Target, a helicase-associated domain-containing protein from Prevotellaceae: MNRNEKWEAQYAIVWTFVEKHHRAPSRHRLEEHDMLNWLKYNRKRLNKGELDEYRKEKMDSLGKLITSFHRRNQYC

Starting nanobody: QVQLVESGGGLVQAGDSLRLSCAASGLTSNTILLGWFRQAPGREREFVASILRSDDTTYGTDSVKGRFAISRDNAKNTMYLQMNSLKPEDTAVYYCAAIAKDRYGNILIYWGQGTQVTVSS

The predicted pose of the binder on its target:
Amino acid sequence: MNRNEKWEAQYAIVWTFVEKHHRAPSRHRLEEHDMLNWLKYNRKRLNKGELDEYRKEKMDSLGKLITSFHRRNQYC
Amino acid sequence: QVQLVESGGGLVQAGDSLRLSCAASGLTSNTILLGWFRQAPGREREFVASILRSDDTTYGTDSVKGRFAISRDNAKNTMYLQMNSLKPEDTAVYYCAAIAKDRYGNILIYWGQGTQVTVSS
Repeated sequence: MNRNEKWEAQYAIVWTFVEKHHRAPSRHRLEEHDMLNWLKYNRKRLNKGELDEYRKEKMDSLGKLITSFHRRNQYC
Repeated sequence: QVQLVESGGGLVQAGDSLRLSCAASGLTSNTILLGWFRQAPGREREFVASILRSDDTTYGTDSVKGRFAISRDNAKNTMYLQMNSLKPEDTAVYYCAAIAKDRYGNILIYWGQGTQVTVSS
């Protein structure tokens, strides 16, 4: 599996998790740490301007997804 | 052996619908996710839609949300991608995939051969 395919598989896993659970992966759940570490690593690279345009666009979309559930969950 | 075989691709016009099929066999118990990915010429292969193995919950990215629907028929071991309101930017080779985790936590991905979808304006 090449590096681009691995990146896309991780993206699909994290995206699916966020849509199912309506939250980002938690630091308090060991089974979620791989997803959280991938997310934090890519967010750090995004903030430093180190991602190409494609990956930047994908990380922006994932961030919007996570944020959309935070707004919906504020009053539940 | 995990085998994934896509079908249903073709040439269609903008606004048309198309249904892709993925016949899956040999899926392992450690398979966690089935999905569709696509690759346009000169671009990276990108995630389109997924279905969880455990509960049939379906997901799709922003670019296709509301237009594409993934589903599964467990009796036939077949996954589908219903593609509505197709646009020229949906032109790509579409791959079905199975994503698994091994006992060491490594991600494994199994690909089909791909099926071409071409949307003309």

The site was mostly helical, running along the target from Asn4 to Lys20 and taking in Met1, Asp34, Tyr54 and Lys58. The nanobody covered its hydrophobic patch of Ala9, Tyr11, Ala12, Ile13 and Trp15 with both CDR and framework side chains, and formed salt bridges to charged residues around it. Nanobody numbering is sequential along the chain.

All structures and binding effects here were computed, not measured, and may be mistaken. Each mutant was made from and compared with the baseline, the best design up to that point.

## Mutant 1: Y59Q

Tyr59, in the nanobody's CDR2, lay against the target's Thr16, Glu19 and Lys20. With glutamine there, the design ranked far lower, and no reliable complex emerged. A flexible amide probably could not replace the broad surface that the ring offered to the nonpolar parts of those side chains.

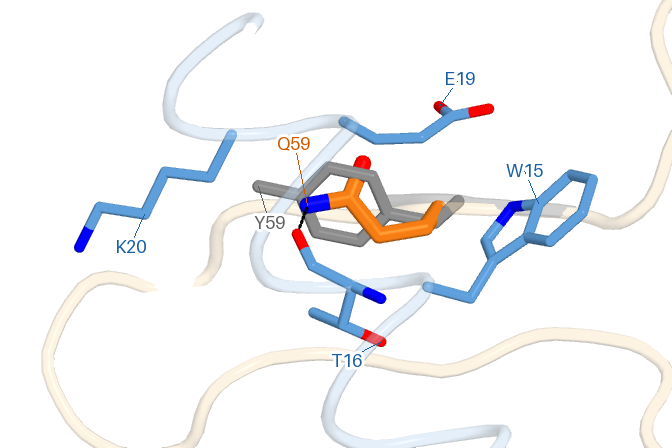
Y59Q near target Trp15, Thr16, Glu19 and Lys20, with the old side chain gray, the new one orange and target residues blue. In every panel, a dashed line is a polar contact in that particular model; the discussion ignores those that don't recur across predictions.

## Mutant 2: I32V, Y59N, I107W

Besides Tyr59, this mutant changed CDR1's Ile32, which touched target Ile13, and CDR3's Ile107, which touched Gln10 and Ile13. It was predicted to bind far worse, and its placement was uncertain. Losing the tyrosine might have been enough, though resizing both isoleucines could also have disturbed the fit around Ile13.

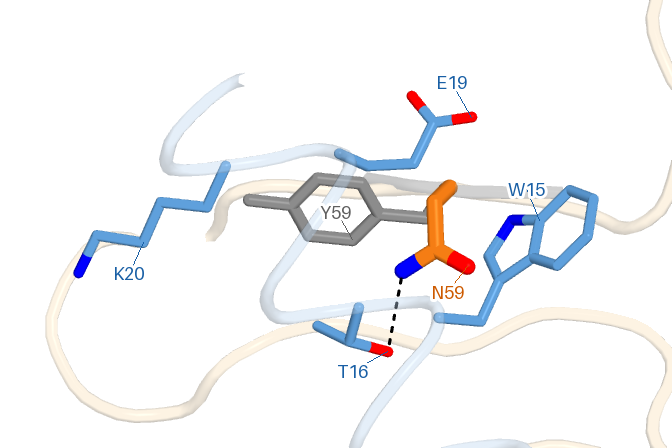
Y59N beside target Trp15, Thr16, Glu19 and Lys20.

## Mutant 3: I109V

Ile109 in CDR3 rested on the target's Met1. Shortening it left the ranking about the same, so the starting design remained the baseline. Valine still reached Met1, suggesting that the extra carbon was dispensable.

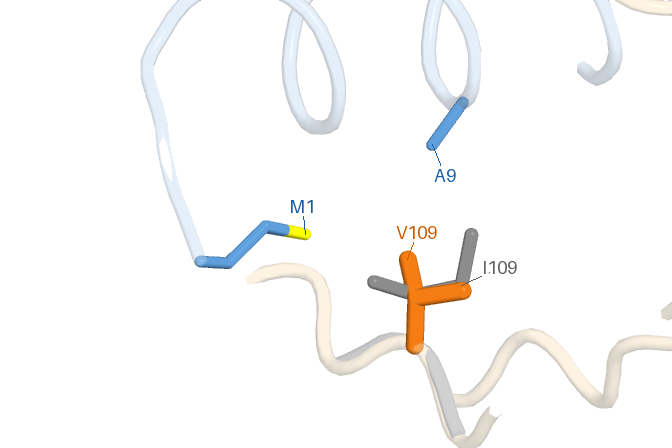
I109V with target Met1 and Ala9.

## Mutant 4: L33Y, S54R, Y59N

Leu33 in CDR1 covered target Ala12, Ile13 and Thr16, while Ser54 in CDR2 only grazed Lys20. Replacing them along with Tyr59 put the design far below the baseline, with no trustworthy binding mode. Crowding at position 33, repulsion between arginine and Lys20, and the missing ring at 59 were all plausible causes.

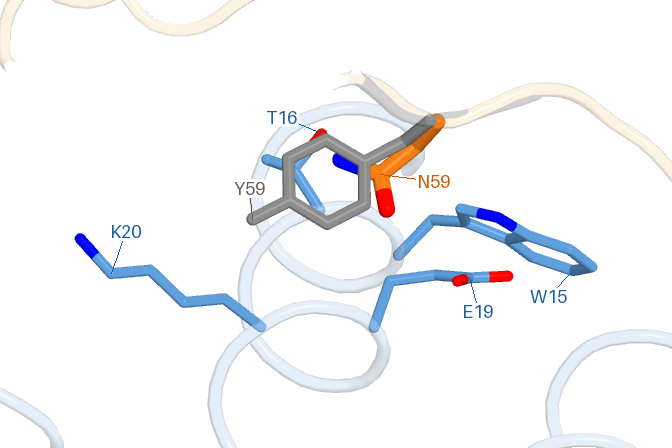
Y59N shown against target Trp15, Thr16, Glu19 and Lys20.

## Mutant 5: Y59H

Histidine took over from the tyrosine that spanned target Thr16, Glu19 and Lys20. The mutant ranked lower and could not be placed with confidence. The drop was smaller than with glutamine, perhaps because a flat ring, although smaller and more polar, partly imitated tyrosine.

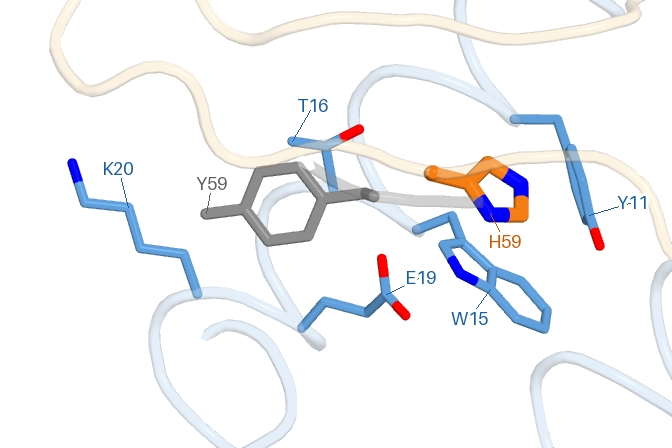
Y59H among target Tyr11, Trp15, Thr16, Glu19 and Lys20.

## Mutant 6: T57S

Thr57 in CDR2 had no consistent contact with the target. Trimming it to serine gave a design predicted to bind far better, which became the baseline. Ser57 also stayed clear of the target, but nanobody Thr61 now met Trp15, and Ile107 reached Met1. The effect was presumably indirect, with the missing methyl group perhaps letting the nanobody settle differently.

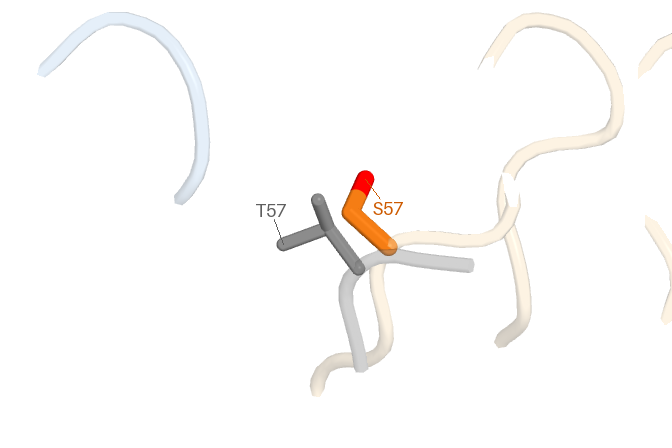
T57S, with no target residue close enough to draw.

## Mutant 7: L52M, S54V, I99N

In CDR2, Leu52 leaned on target Thr16 and Lys20, and Ser54 skimmed Lys20. In CDR3, Ile99 sat against Ala9 and Ile13. The mutant ranked far lower, leaving no dependable model of the complex. A polar asparagine on the hydrophobic patch was a likely cost, but it was not tested alone.

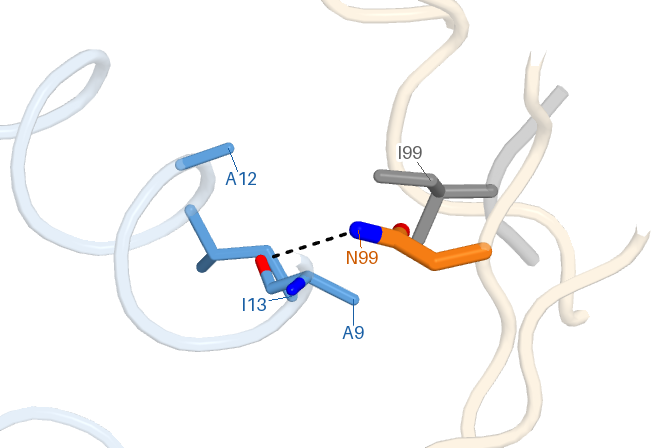
I99N next to target Ala9, Ala12 and Ile13.

## Mutant 8: I32W, S50F, Y59N

Ser50 in CDR2 hydrogen-bonded to target Thr16, which Tyr59 also touched, and Ile32 met Ile13. Predicted binding became far worse, and the nanobody's position was unresolved. Phenylalanine could not make the serine's side-chain hydrogen bond, and either new ring might have crowded the helix. The loss of Tyr59 again prevented assigning blame.

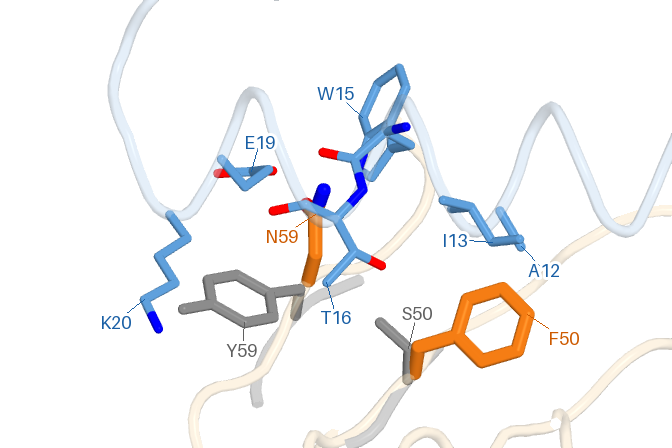
Y59N and S50F, laid onto the earlier design's pose, with target Ala12, Ile13, Trp15, Thr16, Glu19 and Lys20.

## Mutant 9: L33V, L52S, N106R

Between them, Leu33 and Leu52 covered target Ala12, Ile13, Thr16 and Lys20, whereas Asn106 in CDR3 made no regular contact. This combination fell far below the baseline and yielded no convincing complex. Shortening both leucines may have left too little side chain against the helix.

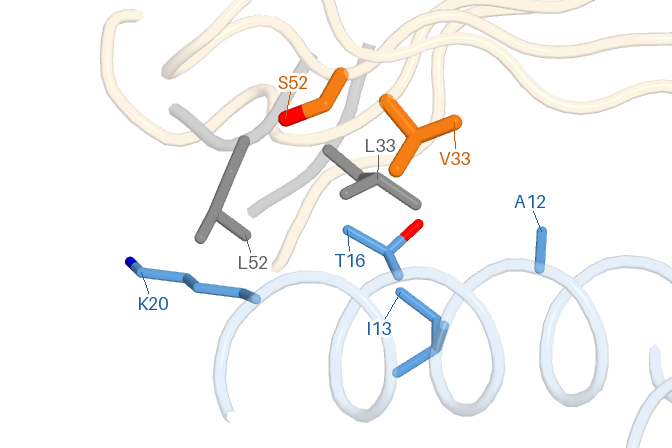
L33V and L52S facing target Ala12, Ile13, Thr16 and Lys20.

## Mutant 10: S54A, D55F, Y59F

All of these CDR2 positions bordered target Lys20: Ser54 brushed it, Asp55 formed a salt bridge with it, and Tyr59 lay against it, Thr16 and Glu19. The mutant ranked far lower. Phe59 kept the tyrosine's contacts, but Ala54 had no steady partner and Phe55 scarcely reached Lys20. Nanobody Leu33, Glu44 and Ile107 also lost touch with Ala12, Tyr54 and Met1, respectively. The broken salt bridge was a reasonable suspect, although the tyrosine's hydroxyl could have mattered too.

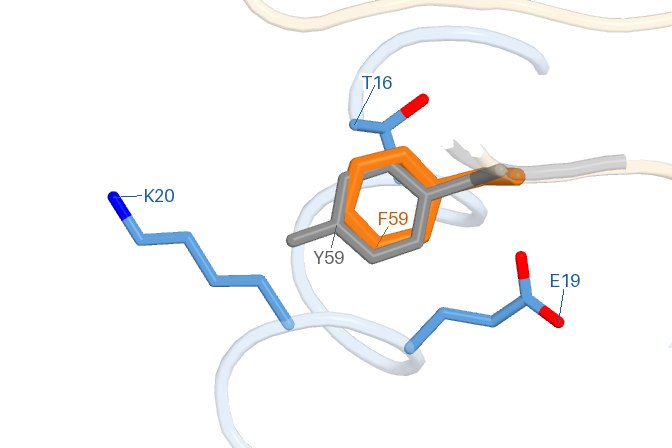
Y59F alongside target Thr16, Glu19 and Lys20.

## Mutant 11: K101R, N106R, I107L

Within CDR3, Lys101 paired with target Asp34, Asn106 had no stable partner, and Ile107 touched Met1, Gln10 and Ile13. The result was predicted to bind worse. Arg101 preserved the salt bridge and Arg106 stayed unengaged, but Leu107 missed Met1, and nanobody Leu33 lost Ala12. Looser hydrophobic packing may have accounted for the decline.

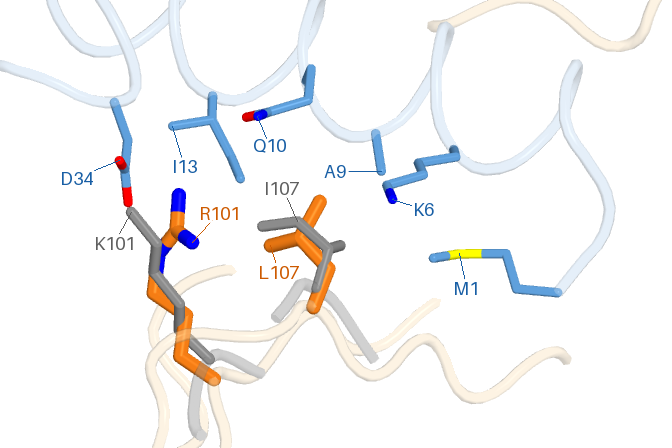
I107L and K101R with target Met1, Lys6, Ala9, Gln10, Ile13 and Asp34.

## Mutant 12: L33M, L52E, G105H

Leu33 lay over target Ala12, Ile13 and Thr16, Leu52 over Thr16 and Lys20, and CDR3's Gly105 just reached Asp34. The ranking hardly moved, and the baseline stood. Met33 and Glu52 retained the leucines' contacts, Glu52 added a salt bridge to Lys20, and His105 nestled against Asp34 with a hydrogen bond. Nanobody Glu46, however, no longer packed against Lys58. The new polar bonds may only have repaid the cost of displacing water.

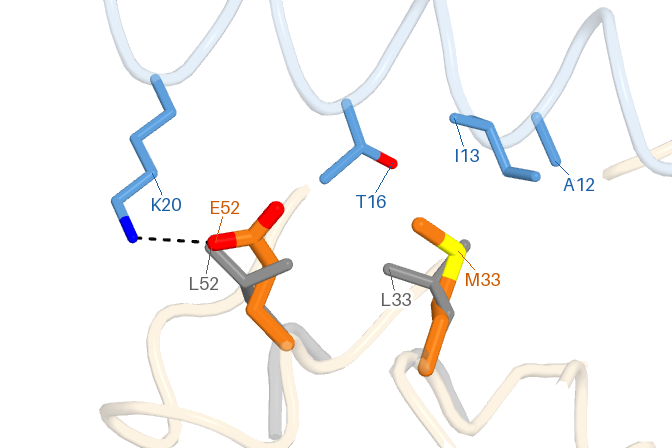
L33M and L52E against target Ala12, Ile13, Thr16 and Lys20.

## Mutant 13: A100S

Ala100 in CDR3 made no lasting contact with the target. Serine left predicted binding essentially unchanged and was not adopted. It found no partner either, so its hydroxyl apparently had little to contribute.

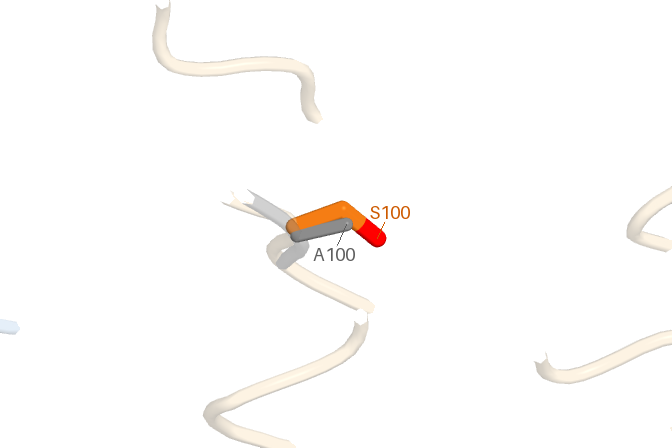
A100S, with no target residue within drawing range.

## Mutant 14: L33Q, Y59E, G105R

These mutations replaced Leu33 over target Ala12, Ile13 and Thr16, Tyr59 beside Thr16, Glu19 and Lys20, and Gly105 at the edge of Asp34. The design ranked far lower, and its docking was unreliable. Glutamine may have been too polar for the hydrophobic patch, while glutamate removed the ring and risked repelling Glu19.

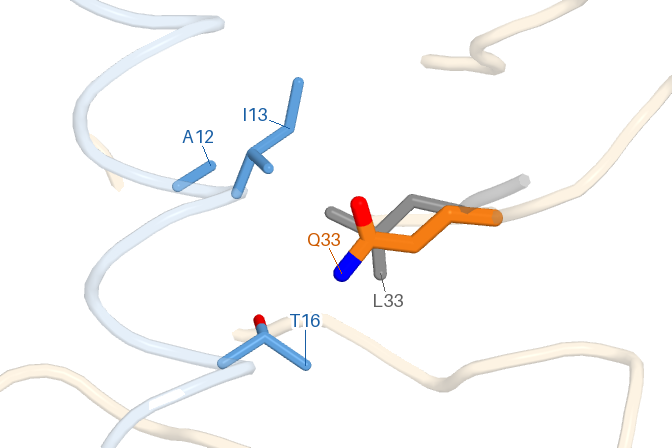
L33Q, laid onto the earlier design's pose, with target Ala12, Ile13 and Thr16.

## Mutant 15: I32L, L33I, S54L

Ile32 and Leu33 both touched target Ile13, with Leu33 extending to Ala12 and Thr16, and Ser54 lightly met Lys20. The mutant was predicted to bind far worse, with no well-defined complex. Swapping leucine and isoleucine preserved hydrophobicity but moved the branch points, so shape may have mattered in CDR1. The bulkier residue at 54 was another possible cause.

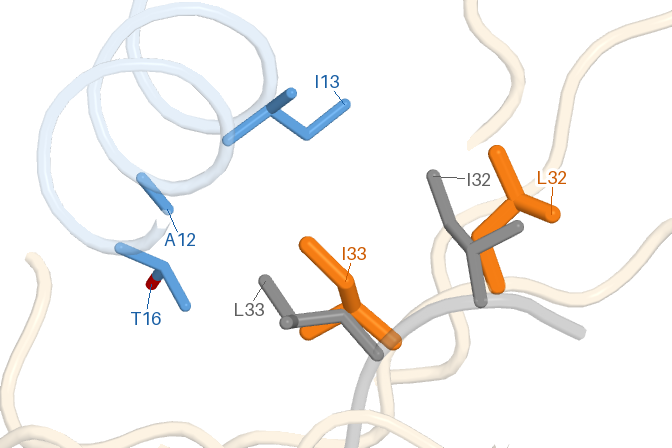
L33I and I32L near target Ala12, Ile13 and Thr16.

## Mutant 16: R53Y, A100S, I109V

Neither Arg53 in CDR2 nor Ala100 held a steady target contact, and Ile109 touched Met1. This mutant ranked higher and became the baseline. Tyr53 and Ser100 stayed off the target, Val109 kept Met1, and nanobody Ile32 lost Ile13, so the contacts did not explain the gain. A100S and I109V had each been neutral alone, which hinted at R53Y or a combined effect without establishing either.

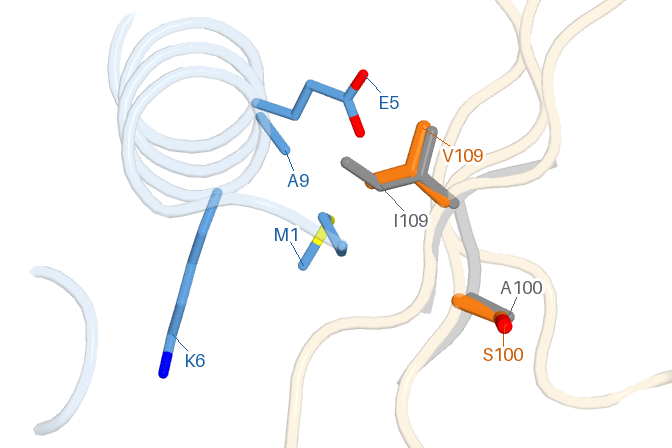
I109V and A100S with target Met1, Glu5, Lys6 and Ala9.

## The resulting design

The best design carried R53Y, T57S, A100S and I109V. It ranked far higher than the start, and its interface was predicted with confidence.

Final nanobody: QVQLVESGGGLVQAGDSLRLSCAASGLTSNTILLGWFRQAPGREREFVASILYSDDSTYGTDSVKGRFAISRDNAKNTMYLQMNSLKPEDTAVYYCAAISKDRYGNILVYWGQGTQVTVSS

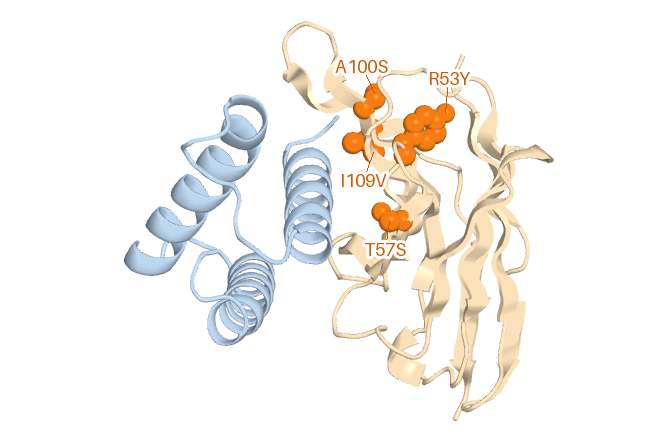
The whole final complex, with the target pale blue, the nanobody pale orange and side chains that differ from the start as orange spheres.

The predictions favored keeping the existing helix contacts and adjusting nearby residues, most clearly with serine at nanobody position 57. Tyrosine at 59 had the best support among the contacts, since both single replacements ranked lower. The target's Ala9, Ala12 and Ile13 appeared to want closely fitted nonpolar side chains: leucine or possibly methionine at 33, and isoleucine at 99 and 107. Valine sufficed at 109, against Met1.

The favored design also kept Ser50 bonded to Thr16, Leu52 and Asp55 against Lys20, and Lys101 paired with Asp34, though none was tested alone. Its unvaried framework supplied Phe37 and Phe47 along the helix, hydrogen bonds from Glu44 to Asn4, Gly60 to Trp15 and Trp111 to Glu5, and salt bridges from Glu46 to Lys58 and Lys65 to Glu19.

The predictions argued against smaller polar residues at 59. More tentatively, because those mutations came in groups, they disfavored polar or reshaped side chains over the hydrophobic patch, bulk at 50, and loss of the negative charge at 55.